# Mutating a nanobody against a GNAT family acetyltransferase

The target was an acetyltransferase (GNAT) family protein from Ornithinicoccus hortensis.

Target sequence: MIRDRRDEDLDRLCAILTAMGHPRPGLSTDDLRGWLVGQESELSWVFDQAPVTVAPTKNVIGHAQIYRPSAEPLVHALEGTPGLTASGTLVIGRLFVRPDRHAAGVARFLLREAVRHIDAQQKQAVLELTRDAHLPWEVCARLGFVEVPSDAPDIVLMTRQE

Starting nanobody, numbered sequentially along the chain: QVQLVESGGGLVQAGGSLRLSCAASGFTISTYTMGWYRQAPGKEREFVAAIINTVDSTYYADSVKGRFTISRDNAKNTVYLQMNSLKPEDTAVYYCAVQSAVVTSRREYYVYWGQGTQVTVSS

Computed backbone of the complex, before any changes:
Amino acid sequence: MIRDRRDEDLDRLCAILTAMGHPRPGLSTDDLRGWLVGQESELSWVFDQAPVTVAPTKNVIGHAQIYRPSAEPLVHALEGTPGLTASGTLVIGRLFVRPDRHAAGVARFLLREAVRHIDAQQKQAVLELTRDAHLPWEVCARLGFVEVPSDAPDIVLMTRQE
Amino acid sequence: QVQLVESGGGLVQAGGSLRLSCAASGFTISTYTMGWYRQAPGKEREFVAAIINTVDSTYYADSVKGRFTISRDNAKNTVYLQMNSLKPEDTAVYYCAVQSAVVTSRREYYVYWGQGTQVTVSS
């Protein structure tokens, strides 16, 4: 199930990222915490395998954030892309899922719900990924995301086609 | 009116099998999370199995993996729990539940519980 991220989820999320080597290998837990919490977000979501109305579970396996573009590399890239503006855009980022046989379905669900949220605000959805993202590209493509050029060396931007 | 009705409980010897049914009315199960939960006397209610229809996936508590199978029949609006290789520690009241697949502060959240069905496993 998709739910709001809690501070108690951060250790679990860092353990997933460490095991994946994401966003890159060799980051400390403090670096990964900073990467997760350093982005001011409109929404931060997790996918939890267990129902929230039963005994507490440690089965968080997925994450996504929705945020306004505010960092200069991202803002510059959006303003340089035909048809996009920073103010007209909400960004989906920090999107990752623990690898297993369910990962593609969980990633698709997180991404679809994020797009639904952004569309309800009448804004353009942009997906921000790292170049070593462990996300299946087929999941993004099936939701209409296509890569757009970016000068930023460590990120991949994708926007939805009509 | 939303209603969940469990059936198929009873008394069975250890090593036996039972199949529980949860008939839903007042909503269509295909877009929700459906689950089975159990409560033994003097214990907290615990998760047994879930089917998350939005991602077409099933999840099980470690204590039942390989022995229990959750399934659905959308035409009958019914969820099942096949329980094989039953043990005395499986003795409990078993509850069916439905809940929202997205549970955030920005969206309405709900859970509905059935009345429960007793399963008793004798040695």
């Amino acid at each position: 199930m998709i739910r709001d991220r809690r501070d108690e989820d951060l250790d679990r999320l860092c353990a997933i990222l460490t095991a994946m080597g994401h966003p890159r290998p060799g980051l400390s837990t403090d670096d990964l915490r900073g990467w997760l919490v350093g982005q001011e977000s409109e929404l931060s979501w997790v996918f939890d395998q267990a129902p929230v109305t039963v005994a507490p579970t440690k089965n968080v396996i997925g994450h996504a954030q929705i945020y306004r573009p505010s960092a200069e590399p991202l803002v510059h890239a959006l303003e340089g892309t035909p048809g996009l503006t920073a103010s007209g855009t909400l960004v989906i980022g920090r999107l990752f899922v623990r690898p297993d046989r369910h990962a593609a379905g969980v990633a698709r669900f997180l991404l679809r719900e994020a797009v639904r949220h952004i569309d309800a605000q009448q804004k353009q959805a942009v997906l921000e990924l790292t170049r070593d993202a462990h996300l299946p590209w087929e999941v993004c493509a099936r939701l209409g995301f296509v890569e757009v050029p970016s000068d930023a060396p460590d990120i991949v931007l994708m926007t939805r086609q009509e | 009116q939303v209603q969940l009705v469990e059936s198929g409980g009873g008394l069975v010897q250890a090593g036996g099998s039972l199949r529980l049914s949860c008939a839903a009315s007042g909503f269509t199960i295909s877009t929700y999370t459906m689950g089975w939960y159990r409560q033994a006397p003097g214990k907290e209610r615990e998760f047994v199995a879930a089917i998350i229809n939005t991602v077409d996936s099933t999840y099980y508590a470690d204590s039942v993996k390989g022995r229990f199978t959750i399934s659905r029949d959308n035409a009958k609006n019914t969820v099942y729990l096949q329980m094989n290789s039953l043990k005395p520690e499986d003795t409990a009241v078993y509850y069916c539940a439905v809940q929202s697949a997205v549970v955030t502060s920005r969206r309405e959240y709900y859970v509905y519980w059935g009345q429960g069905t007793q399963v008793t496993v004798s040695s």

All structures and binding effects here were computed, and none should be taken as an experimental finding.

## S to I at position 100, V to N at 102, V to S at 111

With these three CDR3 mutations installed, the nanobody was predicted to be an inferior binder. Its V102 had rested against target I2, F109 and E113, whereas S100 had no stable contact and V111 only grazed target T53. The candidate could not be placed reliably. A polar amide may have suited the largely hydrophobic V102 site poorly, but the mutations were not separated.

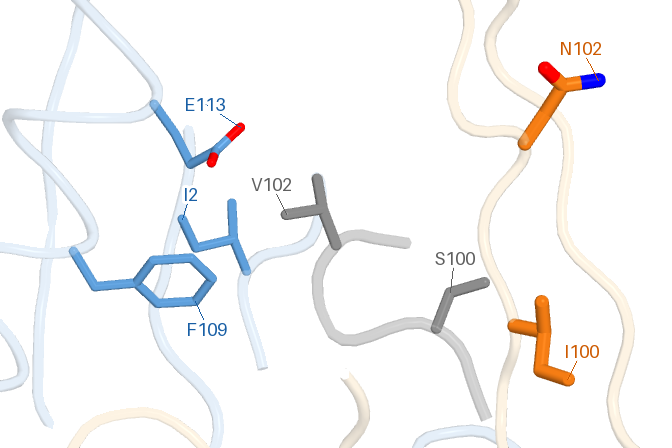
V to N at 102 and S to I at 100 on the earlier pose, with old side chains gray, new ones orange, and target I2, F109 and E113 blue. These views use one predicted model apiece and draw its polar contacts as dashes; the description keeps to bonds found in a majority of the models.

## Y to K at position 59

Carrying Y to K at position 59, the binder was expected to attach less firmly. The CDR2 tyrosine had lain against target Q49, and with lysine no dependable pose emerged. A flexible, charged chain probably could not replace the ring's broad packing surface.

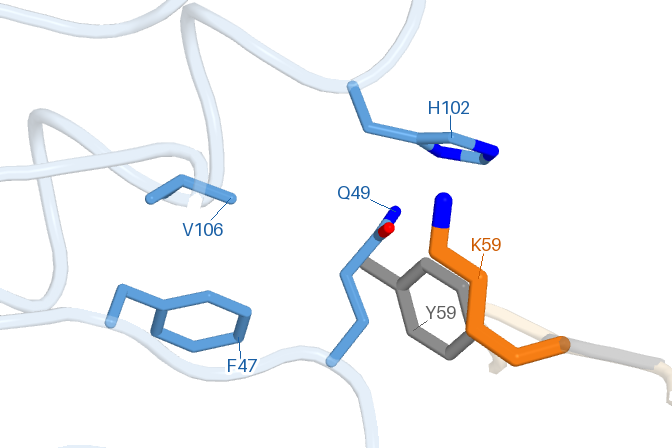
Y to K at 59 on the earlier pose, with target F47, Q49, H102 and V106.

## S to R at position 57, Q to L at 99, S to T at 100

This candidate was predicted to perform worse than the running best, still the starting nanobody. Binder S57 had touched target H102, Q99 had met target M1 and P51, and S100 had no steady partner. The new pose was uncertain, leaving no single mutation to blame.

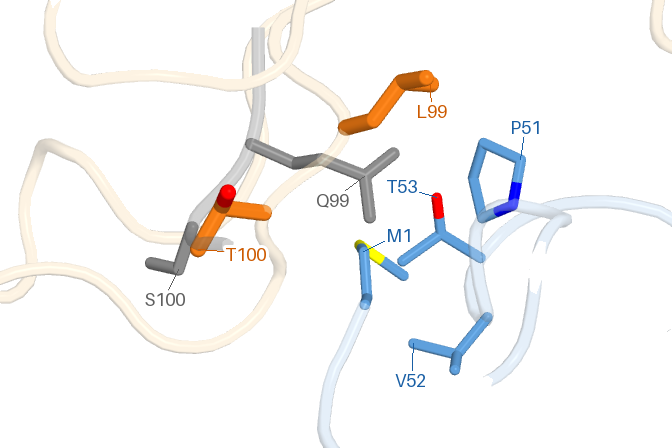
Q to L at 99 and S to T at 100 on the earlier pose, with target M1, P51, V52 and T53.

## Y to N at position 109

For binding, Y to N at position 109 was computed to be detrimental. This CDR3 tyrosine had only brushed target T53, yet the candidate had no convincing placement. So slight a contact did not explain the loss.

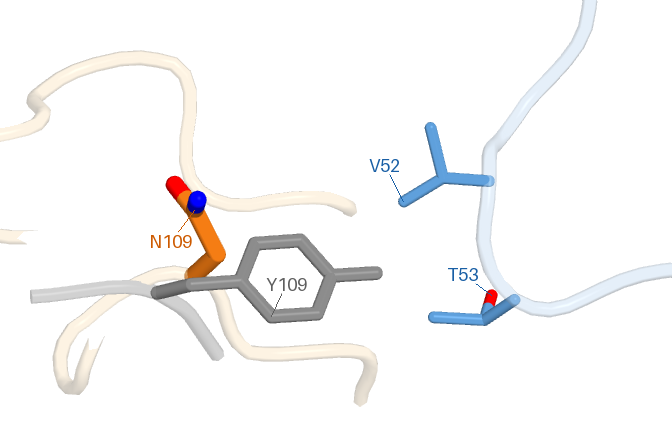
Y to N at 109 on the earlier pose, with target V52 and T53.

## E to P at position 108

Predicted binding after E to P at position 108 was stronger, and this became the running best. Neither residue held a target contact, and the side-chain hydrogen bond from binder S105 to target D4 was lost, so the contacts offered no explanation. Proline restricts the backbone and may have steadied CDR3.

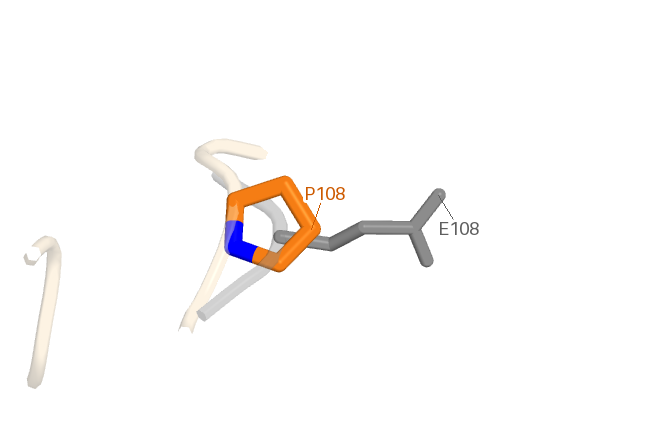
E to P at 108, with no target residue near enough to draw.

## V to W at position 55, V to I at 103

Carrying both mutations, the binder was expected to attach far less firmly. Its V55, in CDR2, had nestled among target F47, G105, V106 and F109, while its V103 touched target M1 and hydrogen-bonded, backbone to backbone, with I2. No reliable pose remained. Tryptophan plausibly overfilled a site suited to valine, though the isoleucine could have contributed.

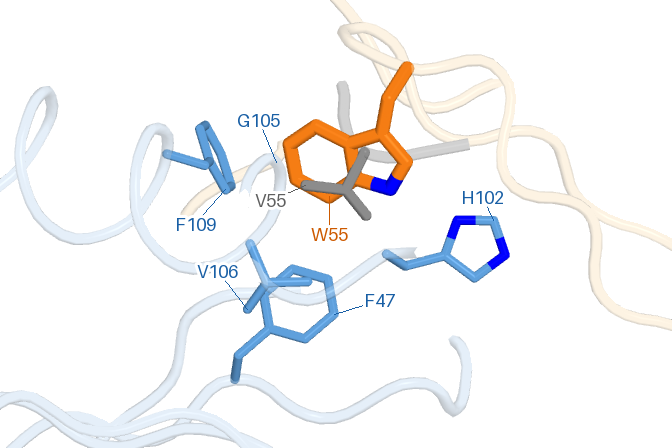
V to W at 55, with target F47, G105, V106 and F109.

## S to I at position 57

The candidate with S to I at position 57 was predicted to outperform the running best, and replaced it. The serine had only skimmed target Q49 and H102; isoleucine packed against both and reached target F47. The branched hydrocarbon probably extended the hydrophobic patch that CDR2 laid over that ring.

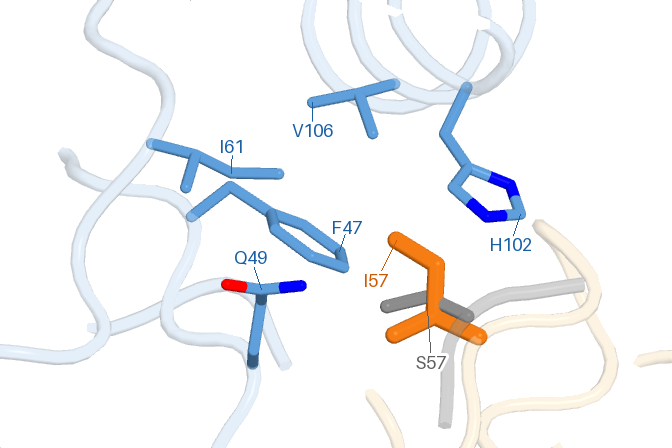
S to I at 57, with target F47, Q49 and H102.

## Q to E at position 99

For binding, Q to E at position 99 was neutral in the prediction, and it was not kept. Glutamine had grazed target P51 and V52, and glutamate grazed V52 and T53. The added charge apparently found no partner there.

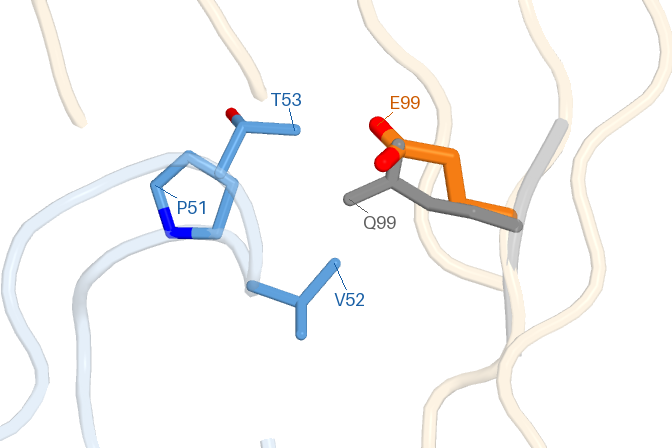
Q to E at 99, with target P51, V52 and T53.

## Q to E at position 99, Y to R at 110

Modelled binding after this pair was stronger, and both were carried forward. Binder E99 merely brushed target T53, and position 110 had no stable contact as tyrosine or arginine. Since the glutamate alone had been neutral, the arginine probably made the difference, by itself or together with E99. The contacts did not show how.

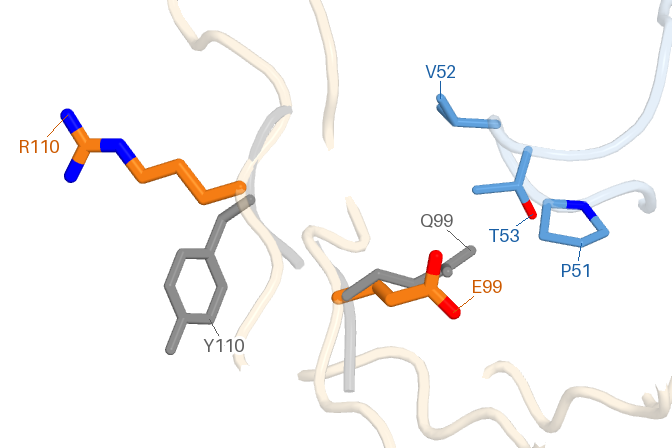
Q to E at 99 and Y to R at 110, with target P51, V52 and T53.

## V to S at position 102

With V to S at position 102 installed, the nanobody was predicted to be a far inferior binder. Valine had packed against target I2, F109 and E113, and the serine candidate could not be placed with confidence. This isolated the position and, in keeping with the earlier asparagine, suggested that the site needed a nonpolar side chain.

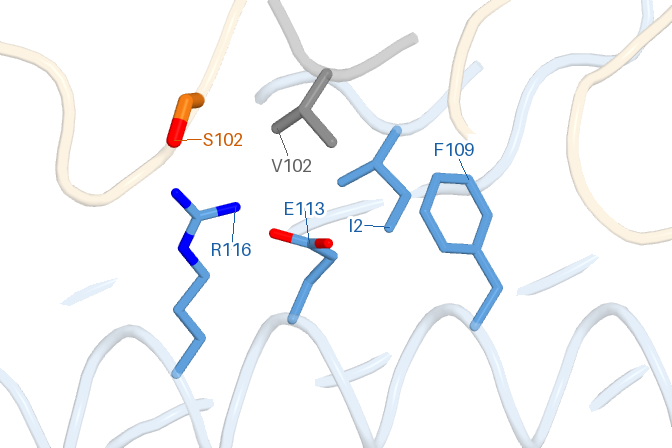
V to S at 102 on the earlier pose, with target I2, F109 and E113.

## T to E at position 31, E to Q at 99, Y to L at 109

This candidate was computed to perform better than the running best, and took its place. In CDR1, where threonine had no steady contact, E31 formed a salt bridge with target R112. The restored Q99 lightly touched target M1 and P51, while L109 gave up the tyrosine's packing against target V52. Binder Y37, T104 and R106 also lost contacts with target T53, W45 and H117, respectively. The charge pair was an attractive explanation, but was never tested alone.

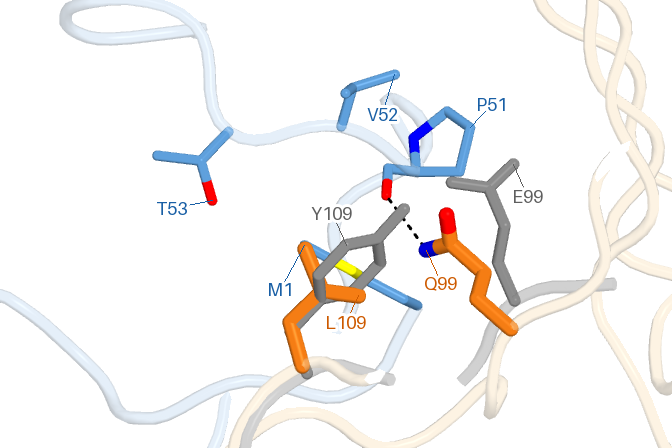
E to Q at 99 and Y to L at 109, with target M1, P51, V52 and T53.

## T to P at position 54

For binding, T to P at position 54 was predicted to be detrimental. Both residues leaned on target F109, and binder V55 even gained a contact with target G105, so the contacts did not account for it. Proline, lacking both the hydroxyl and a backbone NH, may have strained CDR2.

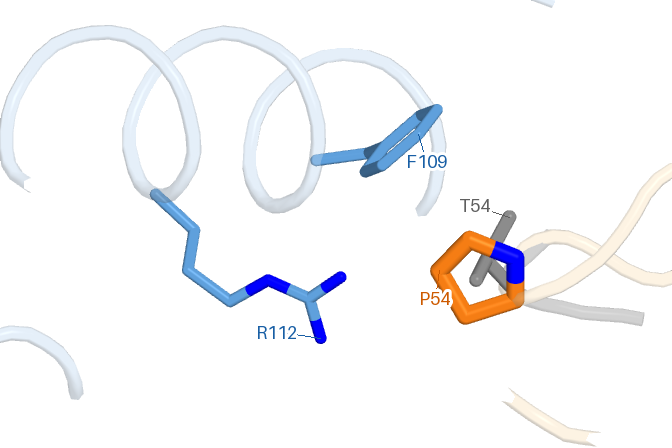
T to P at 54, with target F109 and R112.

## R to S at position 106

Computed binding after R to S at position 106 was about the same, and the running best stood. Arginine's glancing contacts with target L43 and H117 disappeared, while binder T104 regained target W45. The long side chain seemed to contribute little.

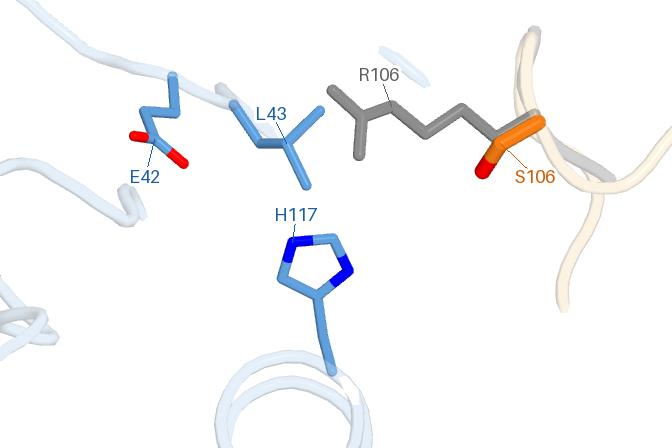
R to S at 106, with target E42, L43 and H117.

## Y to L at position 59, A to F at 101

Carrying these two mutations, the binder was expected to attach much less firmly. Its Y59 had covered target A50, P51 and N59, whereas leucine reached only Q49. Binder F101 kept alanine's backbone bond to target I2 and contact with F109, and added E113, but neighbouring V102 lost target F109. Binder A50 and I57 also lost target P51 and Q49, respectively. Either removing one ring or crowding in another could have been responsible.

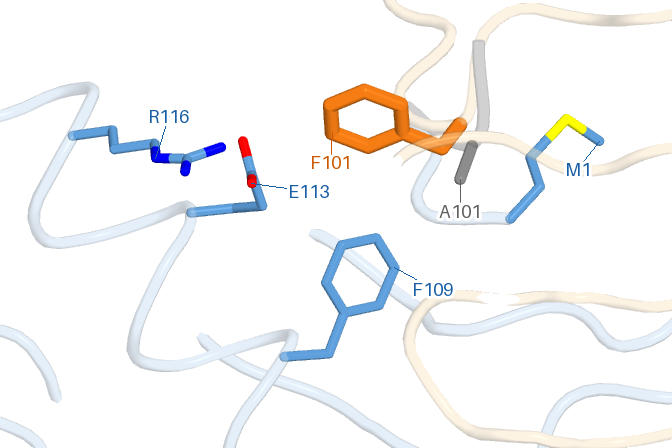
A to F at 101, with target M1, F109, E113 and R116.

## T to I at position 33

The candidate with T to I at position 33 was predicted to perform on par with the running best, and was not adopted. Isoleucine reached target M1 from CDR1, where threonine had no lasting contact, but the extra packing brought no evident gain.

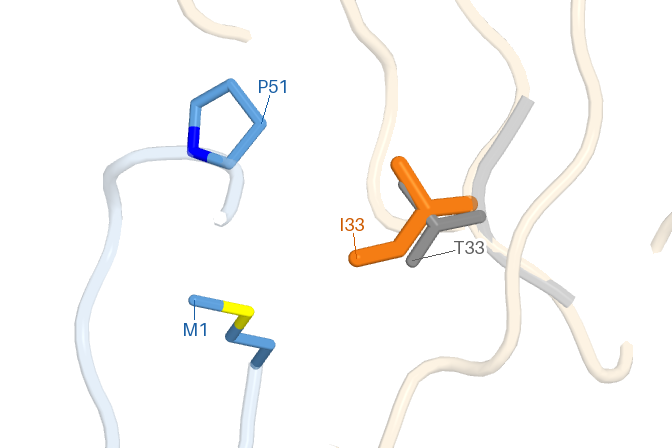
T to I at 33, with target M1 and P51.

## A to S at position 101

For binding, A to S at position 101 was modelled as neutral, so alanine stayed. Serine preserved the backbone bond to target I2 and the packing against F109, and binder L109 picked up target V52. A small side chain apparently fitted here even with a hydroxyl.

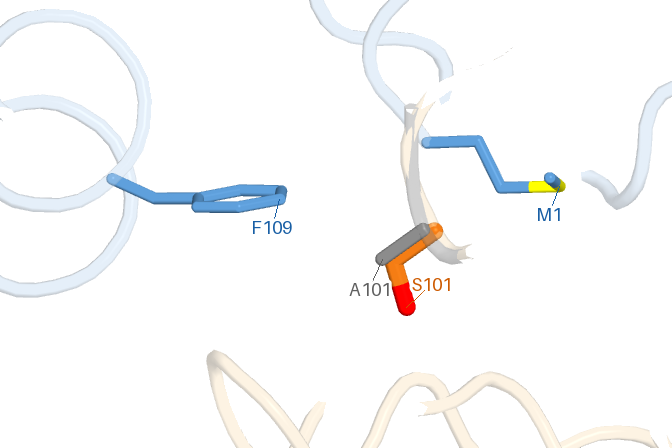
A to S at 101, with target M1 and F109.

## A to M at position 50, A to L at 101, S to A at 105

Predicted binding after these mutations was far weaker. Binder M50 met target A50 instead of P51, and A105 kept the backbone hydrogen bond to target D4 but lost the hydroxyl's. Binder L101 still held target I2 and F109, yet binder T54 and V102 both came off that ring, and I52 lost target Q49. Bulk at 101 was again a suspect, though not isolated.

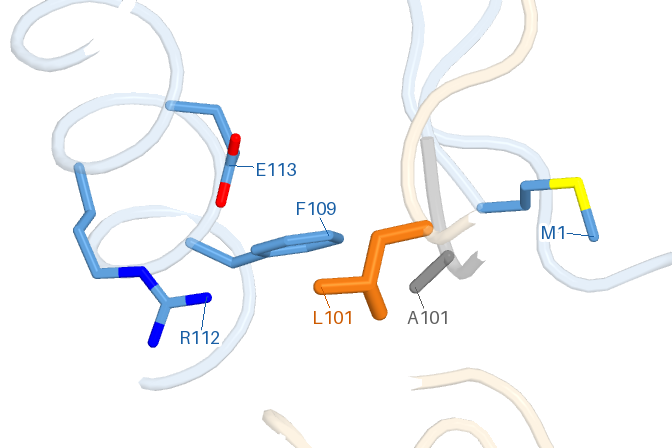
A to L at 101, with target M1, F109, R112 and E113.

## T to S at position 54, A to Y at 101

With this pair installed, the nanobody was predicted to be a much poorer binder. Its S54 lost threonine's contact with target F109, while Y101 retained target I2 and F109. Binder V102 lost target F109, and the E31 salt bridge broke. Binder V55 traded target F47 for G105 and a backbone hydrogen bond to H102. All three large residues at 101 had thus coincided with V102 leaving target F109, suggesting crowding, although each came with other mutations.

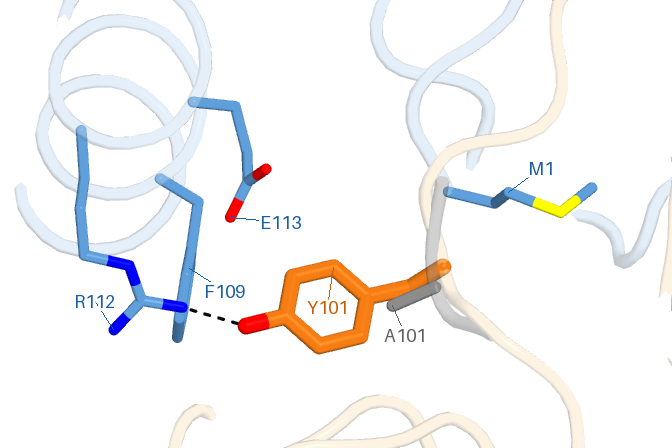
A to Y at 101, with target M1, F109, R112 and E113.

## The final design and what the target wanted

The overall best carried T to E at position 31, S to I at 57, E to P at 108, Y to L at 109 and Y to R at 110. It was predicted to bind far better than the start, with a confidently modelled interface.

Final sequence: QVQLVESGGGLVQAGGSLRLSCAASGFTISEYTMGWYRQAPGKEREFVAAIINTVDITYYADSVKGRFTISRDNAKNTVYLQMNSLKPEDTAVYYCAVQSAVVTSRRPLRVYWGQGTQVTVSS

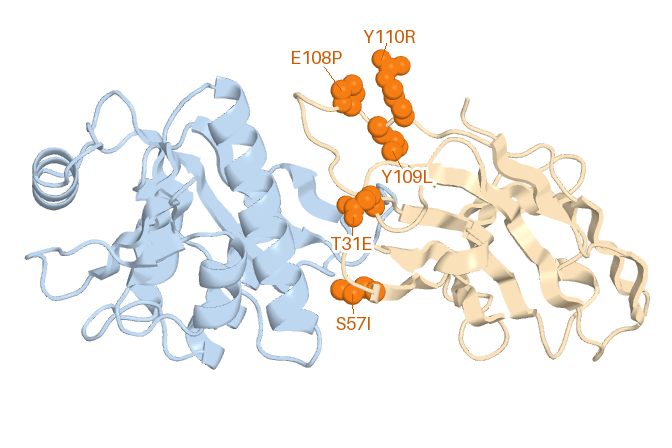
The final complex, with the target pale blue, the binder pale orange and side chains differing from the start as orange spheres.

The predictions favored a CDR3 running along the target's first strand, with binder A101 and V103 bonding to the backbone of target I2, and T104 and S105 engaging target D4. They preferred a small residue at binder position 101 and a nonpolar valine at 102. In CDR2, they favored compact, branched side chains (I52, T54, V55 and I57) over target F47 and F109, and tyrosine at 59 beside target P51. An acid at 31 facing target R112 belonged to the best design, as did proline at 108 and arginine at 110, which seemed to help without steady contact.

The predictions disfavored polar residues at 102, proline at 54, lysine at 59 and asparagine at 109 and, on the evidence of combined mutations only, bulky side chains at 55 and 101.